# Nanobody edits at the interface with a HicB antitoxin

The target was the type II toxin-antitoxin system HicB family antitoxin from Megasphaera.

Target sequence: MKVSYPAIFYEEKIGNYTVFFPDFQQVTCGDDLADAEFMAKDCLSLLITIEKEDRHKIPKPTPIEDLDMHCIDSEDWEYVRAFVKMIEIDI

Starting nanobody, numbered sequentially along the chain: EVQLVESGGGLVQPGRSLTLSCAASGFTVSELQMGWYRQAPGKQRELVAAIFRRVTVYADSVKGRFTISRDNAKNSIYLQMNSLRPEDTALYYCAALDSRQGEVYWGQGTQVTVSS

The two are predicted to dock like this:
């Protein structure tokens, strides 16, 4: 069974990424885009596993048009651009 | 062996503050996603706050009242809880998520009770 969730990728100045899952309010990161995509899949799998173990209903994916690209913040954090990718995993 | 030990819970009146601490061993807190979860009786465990590198996230219900922080020298994370409400009453867990290993580590929890 496949599930898909939007993730917001924030590219930082040195080419690394922070990845945010709005539906789970959780973050991960990667050293480049390929690593960030790999980490996003692993993170999503772990988040869904936690929800299932706690007997939670898995949240419905937020439509891309409803995403807030500025929903996470830190005083010293800067990024050069942000974009959304749908992260798909088999569960 | 990874261990997470929470402390700082207690009984407080509404409107007061508490600081929770989580001391980690077996890994460096800066290397993993760290967070606070809470579980009220009869309810599901929910995320309160998380920190990874320079990024923090908060549940909507605690934004502006709670602050997560990390002290790398003490290998610890903290949760400053201000303006506490009865709805914040829960068992608070420290957690570490290792996405590369597919592991979640949990502490045993510290109780916070907000009651008149």
């Amino acid at each position: 069974m496949k599930v898909s969730y939007p993730a917001i990728f924030y590219e930082e100045k040195i080419g690394n990424y922070t990845v945010f899952f709005p539906d789970f309010q959780q973050v991960t990161c990667g050293d480049d885009l390929a690593d960030a995509e790999f980490m996003a899949k692993d993170c999503l799998s772990l988040l869904i596993t936690i929800e299932k173990e706690d007997r939670h209903k898995i949240p419905k994916p937020t439509p891309i048009e409803d995403l807030d690209m500025h929903c996470i913040d830190s005083e010293d954090w800067e990024y050069v651009r942000a974009f959304v990718k749908m992260i798909e995993i088999d569960i | 062996e990874v261990q997470l030990v929470e402390s700082g819970g207690g009984l407080v009146q509404p409107g007061r503050s508490l600081t929770l601490s989580c001391a980690a061993s077996g890994f460096t807190v800066s290397e993993l996603q760290m967070g606070w979860y809470r579980q009220a009786p009869g309810k599901q465990r929910e995320l309160v706050a998380a920190i990874f590198r320079r990024v923090t996230v908060y549940a909507d219900s605690v934004k502006g009242r709670f602050t997560i922080s990390r002290d790398n020298a003490k290998n610890s994370i903290y949760l400053q809880m201000n303006s506490l409400r009865p709805e914040d009453t829960a068992l608070y867990y420290c957690a570490a998520l290792d996405s590369r290993q597919g592991e979640v580590y949990w502490g045993q929890g510290t109780q916070v009770t907000v009651s008149s």

All structures were predicted, and each outcome came from comparing computed interfaces rather than from measurement.

## The CDR2 and CDR3 contact patches

The F52L edit in CDR2 was computed to be strongly favorable. Phenylalanine had rested against target T28 and C29; leucine also reached V27, and binder T56 gained hydrogen bonds to target S74, including through the backbone. The smaller side chain may have let the loop settle better. This mutant became the baseline.

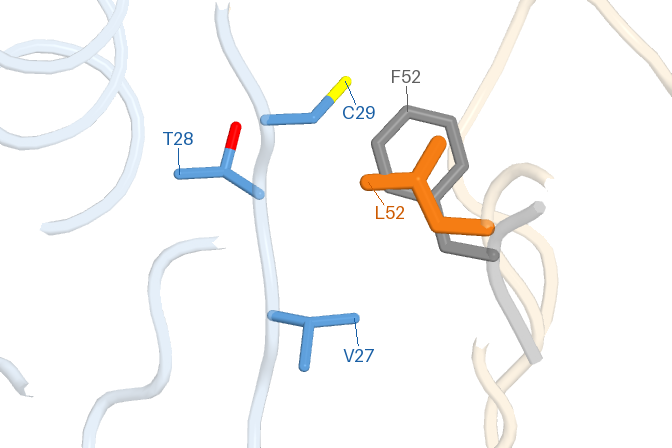
F52L beside target V27, T28 and C29, with the old side chain gray, the new one orange and target residues blue. These views use one predicted model apiece and draw its polar contacts as dashes; a bond that most other predictions lack is treated as absent in the text.

Combining R54S, V55F and S99R was computed to be strongly unfavorable. In the baseline, binder V55 lay against target T18, I72 and W77, binder S99 met target D42 and C43, and binder R54 was peripheral. The mutant could not be placed reliably, leaving no new contacts to interpret.

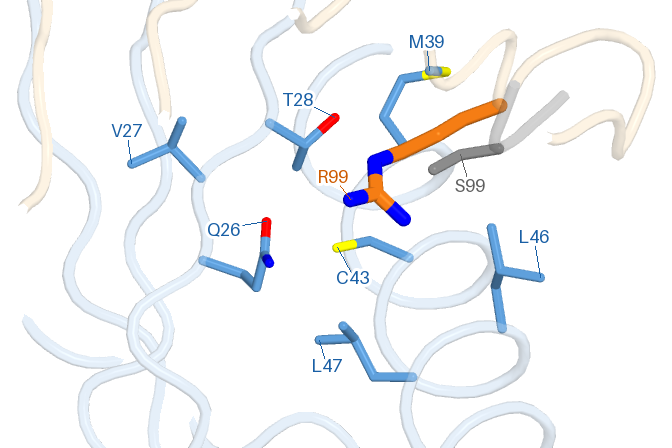
S99R with target T28, M39, C43 and L46.

L97Y with S99N, both in CDR3, was also computed to be strongly unfavorable. Tyrosine retained leucine's contacts with target L46 and I50, but asparagine kept only target C43, losing D42. Framework L47 also parted from target Q26. Neither edit could be blamed individually.

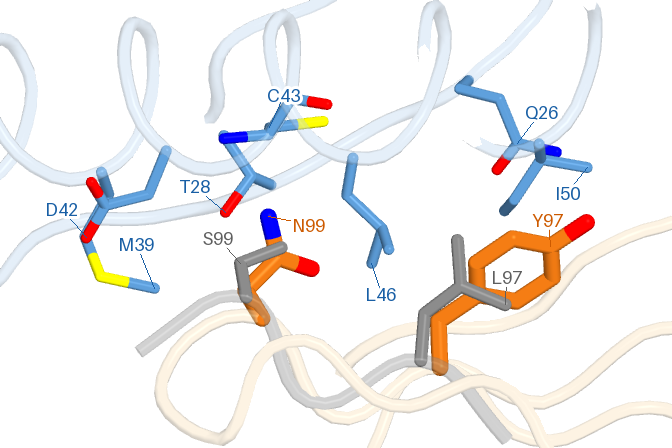
S99N and L97Y near target D42, C43, L46 and I50.

The L52S, S99F and R100K mutant was computed to be unfavorable. Phenylalanine spread across more of the target, but serine only grazed the target strand from V27 to C29. Lysine lacked arginine's salt bridge to target D35, and binder T56 lost its hydrogen bonds. These losses may have outweighed any added packing.

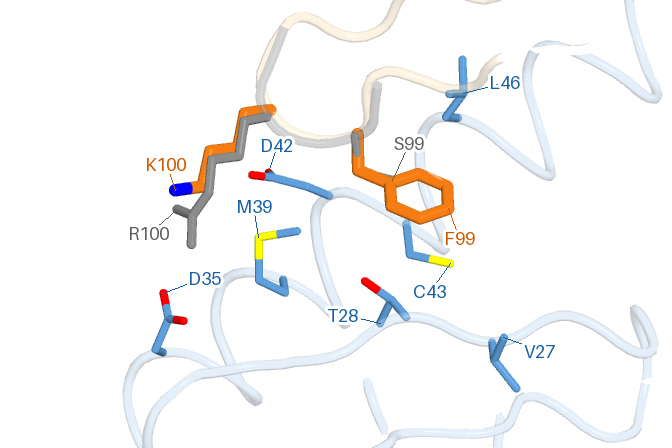
S99F and R100K with target D35, M39, D42 and C43.

On its own, V55M was computed to be unfavorable. Methionine kept valine's contacts with target T18, I72 and W77 and added S74, yet the hydrogen bonds between binder T56 and that serine disappeared. The longer side chain probably disturbed its neighbor's fit.

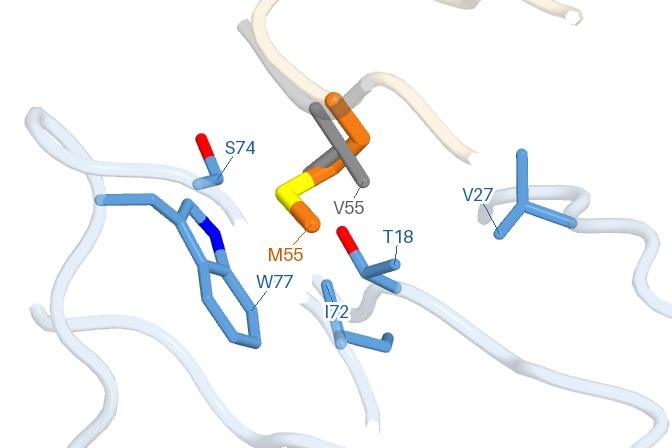
V55M among target T18, I72, S74 and W77.

## CDR3 beside target D42

Together, S99V and G102R were computed to be favorable. Valine preserved serine's contacts with target D42 and C43 and added the hydrophobic M39. Where glycine had merely brushed target L46, arginine formed a salt bridge with target D42. Either could have helped, and both entered the baseline.

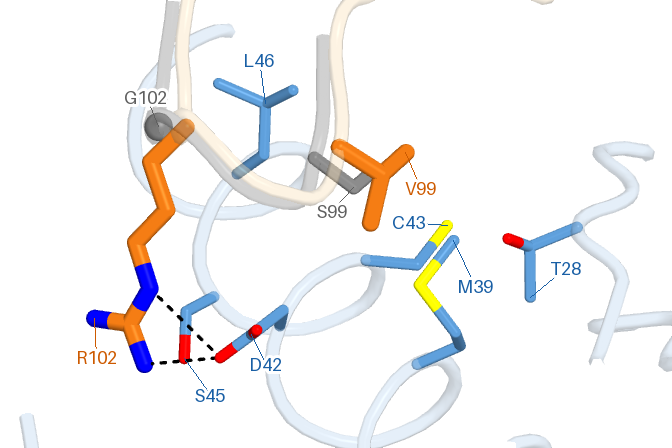
S99V and G102R beside target M39, D42, C43 and L46.

R102K was computed to be essentially neutral. Lysine still lay against target D42 but without the salt bridge, suggesting that this particular bond contributed little. The baseline kept arginine.

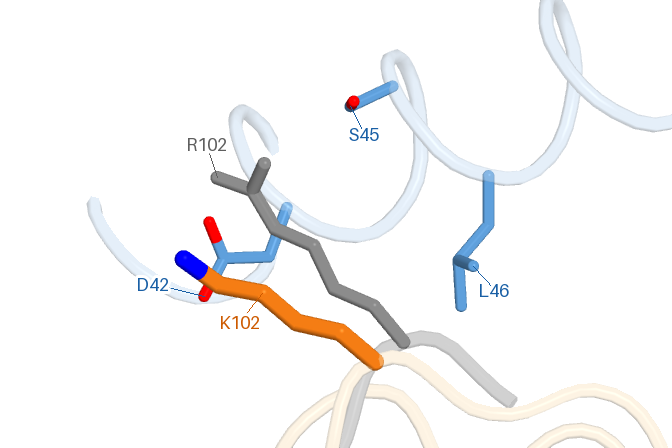
R102K near target D42, S45 and L46.

## CDR2 around target W77

For R54H, R100N and V104I together, the computed effect was strongly unfavorable. Histidine turned a marginal contact into hydrogen bonds with target E12 and W77, and isoleucine reached target L46 as well as I50. However, asparagine gave up the salt bridge to target D35, and binder T56 lost its bonds to target S74. The new contacts evidently did not compensate.

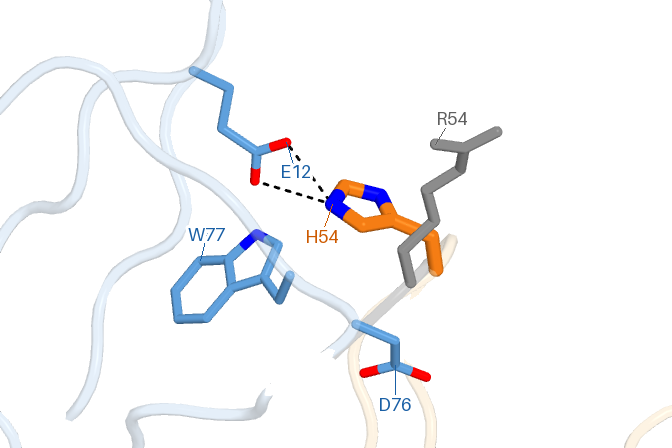
R54H with target E12, D76 and W77.

Pairing V55L with R102K was computed to be unfavorable. Leucine traded target T18 for V27, while binder L47 and V57 lost target Q25 and F20, respectively. Lysine maintained the salt bridge to target D42 here and had been neutral alone, so V55L was the likelier cause.

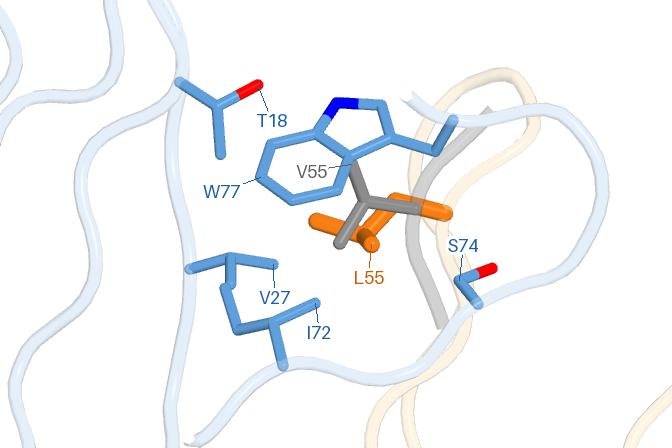
V55L among target T18, V27, I72 and W77.

L52Y plus R54L was computed to be unfavorable. Tyrosine touched target T28 and C29 but not V27, while leucine at binder position 54 leaned on target W77, which arginine had only skimmed. A poorer fit for a ring at position 52 was plausible, though this mutant did not isolate it.

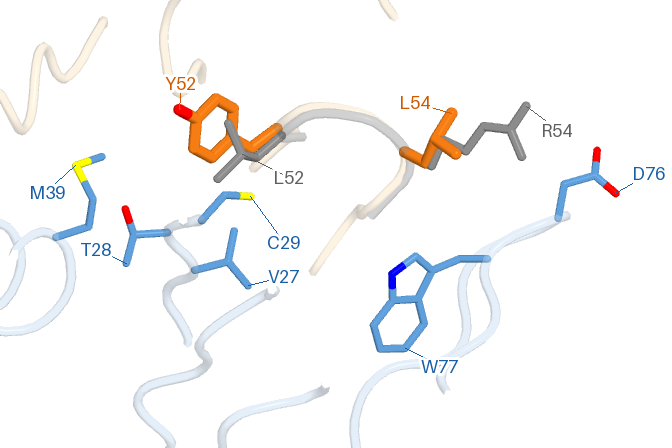
L52Y and R54L with target V27, T28, C29 and W77.

## Binder position 99 against the target helix

The single edit V99G was computed to be unfavorable. Removing the side chain erased the packing against target M39, D42 and C43, leaving faint contact with D42 and L46. Although binder R102 picked up target S45, valine appeared to have filled useful space.

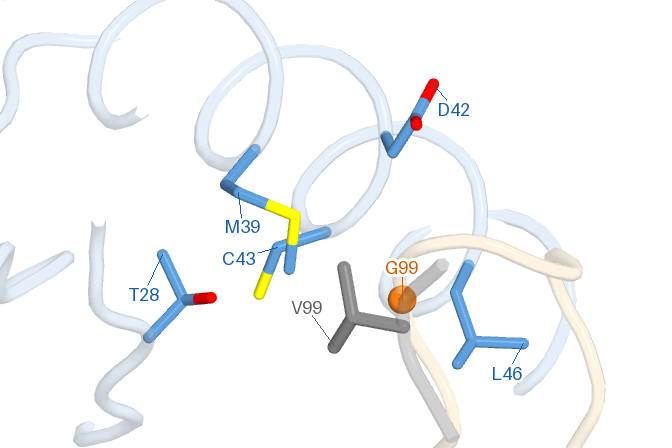
V99G beside target M39, D42, C43 and L46.

V99L was computed to be strongly unfavorable. Leucine retained target C43 but shifted from M39 and D42 toward L46, and binder T56 lost a hydrogen bond to target S74. Since both side chains are hydrophobic, valine's compact, beta-branched shape probably made the difference.

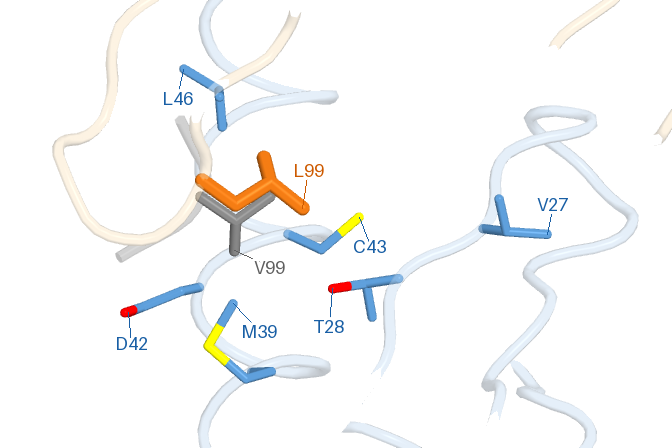
V99L with target M39, D42, C43 and L46.

## CDR2 along the target strands

The combination of L52F, R53T and R100V was computed to be strongly unfavorable. Replacing the arginines removed salt bridges to target D31 and D35, a likely cost on this acidic surface, and binder T56 lost a hydrogen bond. Phenylalanine reached target V27 this time, so that contact alone seemed insufficient to explain leucine's earlier advantage.

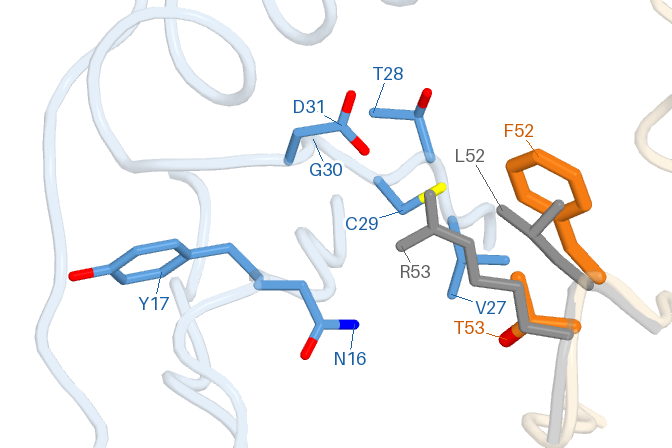
L52F and R53T near target V27, T28, C29 and D31.

A mutant carrying R54N, V55T and Y58L was computed to be strongly unfavorable as well. Binder positions 54 and 58 made little contact before or after. Threonine, shaped like valine but polar, held target W77 while losing T18 and I72, perhaps because its hydroxyl suited this largely nonpolar patch poorly. Binder T56 lost its bonds to target S74, and binder V57 moved from target F20 to I72.

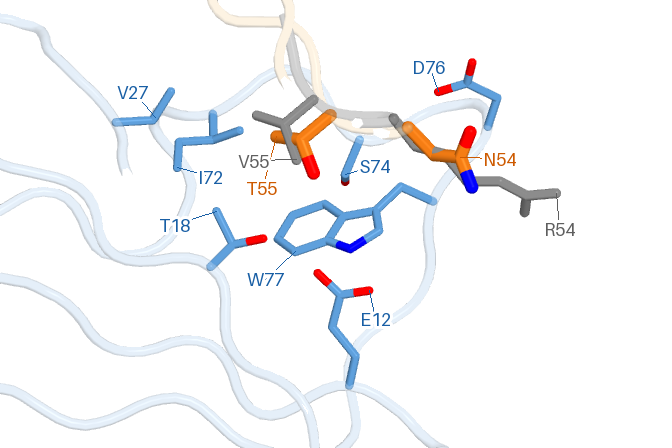
V55T and R54N with target T18, I72, S74 and W77.

With L52H, V57W and R100Y, the computed result was strongly unfavorable. Tryptophan kept target F20 and added Q25, but histidine lost target V27, and tyrosine retained target M39 without the salt bridge to D35. Binder Q33, L47 and T56 also lost contacts, so no single cause stood out.

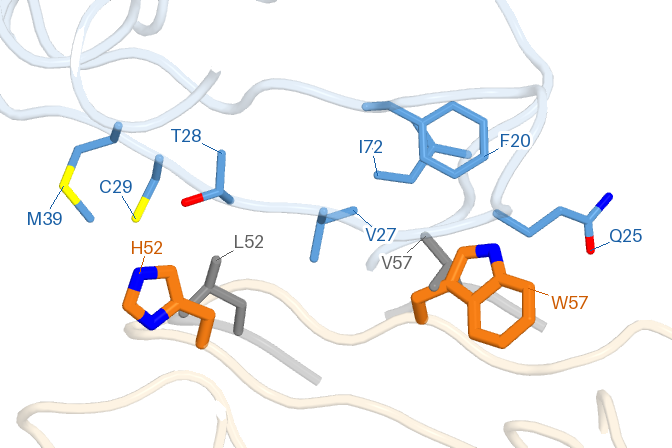
V57W and L52H beside target F20, Q25, V27 and C29.

## CDR1, CDR3 and the interface rim

Q33N, R102K and E103K were jointly computed to be favorable. In CDR1, asparagine preserved glutamine's hydrogen bonds to target Q26 and the V27 backbone, though not its packing against V27. Binder position 102 lost its salt bridge, and position 103 stayed marginal. Elsewhere, binder L97 gained target Q26 and framework W106 gained target I50. The nanobody may have seated better, but the contacts did not reveal which edit was responsible. All three joined the baseline.

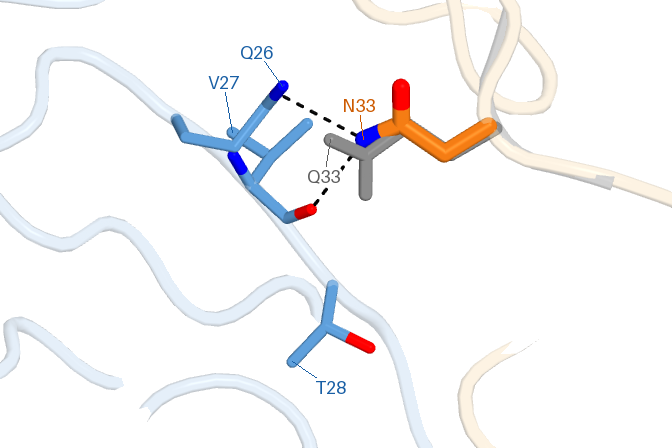
Q33N beside target Q26, V27 and T28.

K103N was computed to make no appreciable difference. Both side chains only grazed target L46, consistent with a minor role at the interface, and lysine stayed.

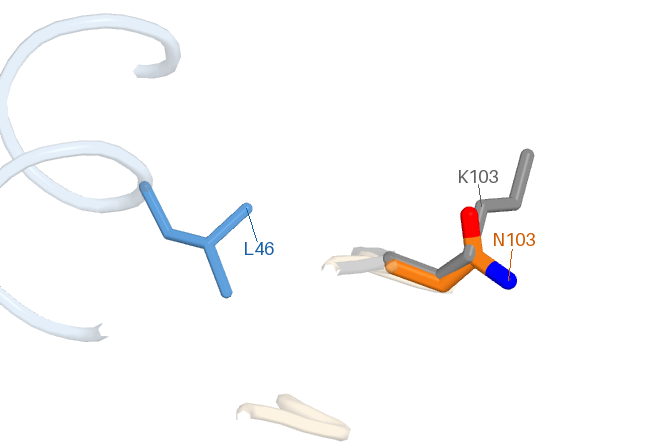
K103N near target L46.

R100N with K103L was computed to be unfavorable. Binder position 103 remained peripheral, whereas asparagine kept target M39 but lost arginine's salt bridges to D31 and D35. Packing around target L46 and I50 rearranged, and binder K102 gained a salt bridge to target D42. Losing the arginine seemed the likeliest cost.

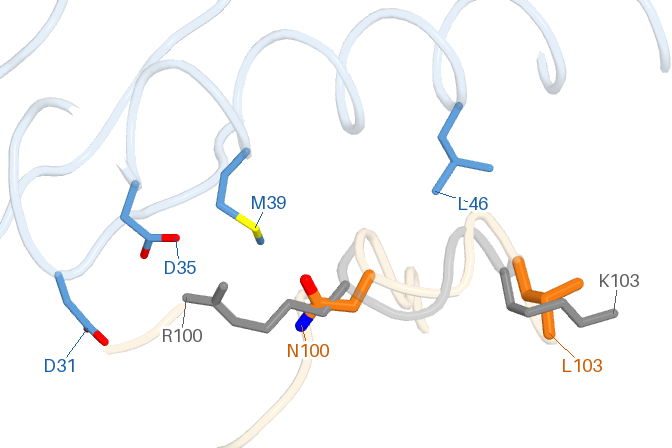
R100N and K103L with target D31, D35, M39 and L46.

The computed effect of Y58N was about neutral. Tyrosine and asparagine each made only glancing contact with target Q25, and the baseline was left unchanged.

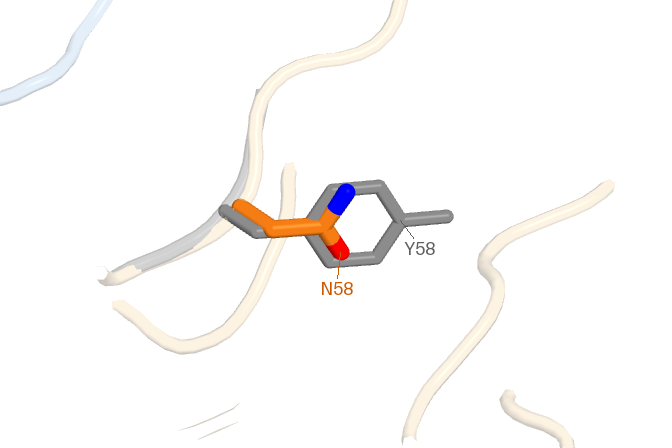
Y58N, with no target residue close enough to be drawn.

## The whole interface

The best design carried Q33N, F52L, S99V, G102K and E103K. It was computed to be far more favorable than the start, with a confidently predicted interface.

Final sequence: EVQLVESGGGLVQPGRSLTLSCAASGFTVSELNMGWYRQAPGKQRELVAAILRRVTVYADSVKGRFTISRDNAKNSIYLQMNSLRPEDTALYYCAALDVRQKKVYWGQGTQVTVSS

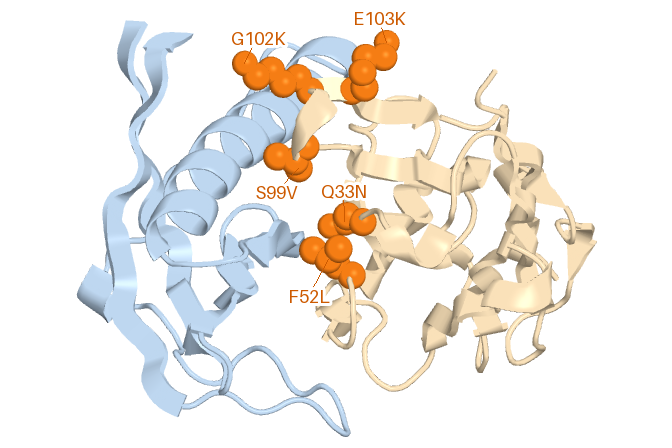
The final complex, with the target pale blue, the binder pale orange and side chains that differ from the start as orange spheres.

The predictions favored closely fitted aliphatic side chains at three binder positions: L52 on the target strand from V27 to C29, V55 against target T18, I72 and W77, and V99 against target M39, D42 and C43. Around them, the preferred design had hydrogen bonds from binder N33 and Y37 to target Q26, and from binder T56 to target S74. Its arginines at 53 and 100 faced the acidic target patch of D31 and D35, while framework R45 paired with target D54. Nonpolar binder V104 and W106 covered the target's L46 and I50 patch.

Binder positions 58, 102 and 103 tolerated the single edits tried there. The predictions argued against a ring at 52, longer side chains at 55, and either glycine or leucine at 99. Mutants that replaced binder R53 or R100 also fared poorly, although always alongside other edits. Above all, the predictions favored preserving the snug fit and the hydrogen bonds of binder T56 over adding contacts with bulkier residues.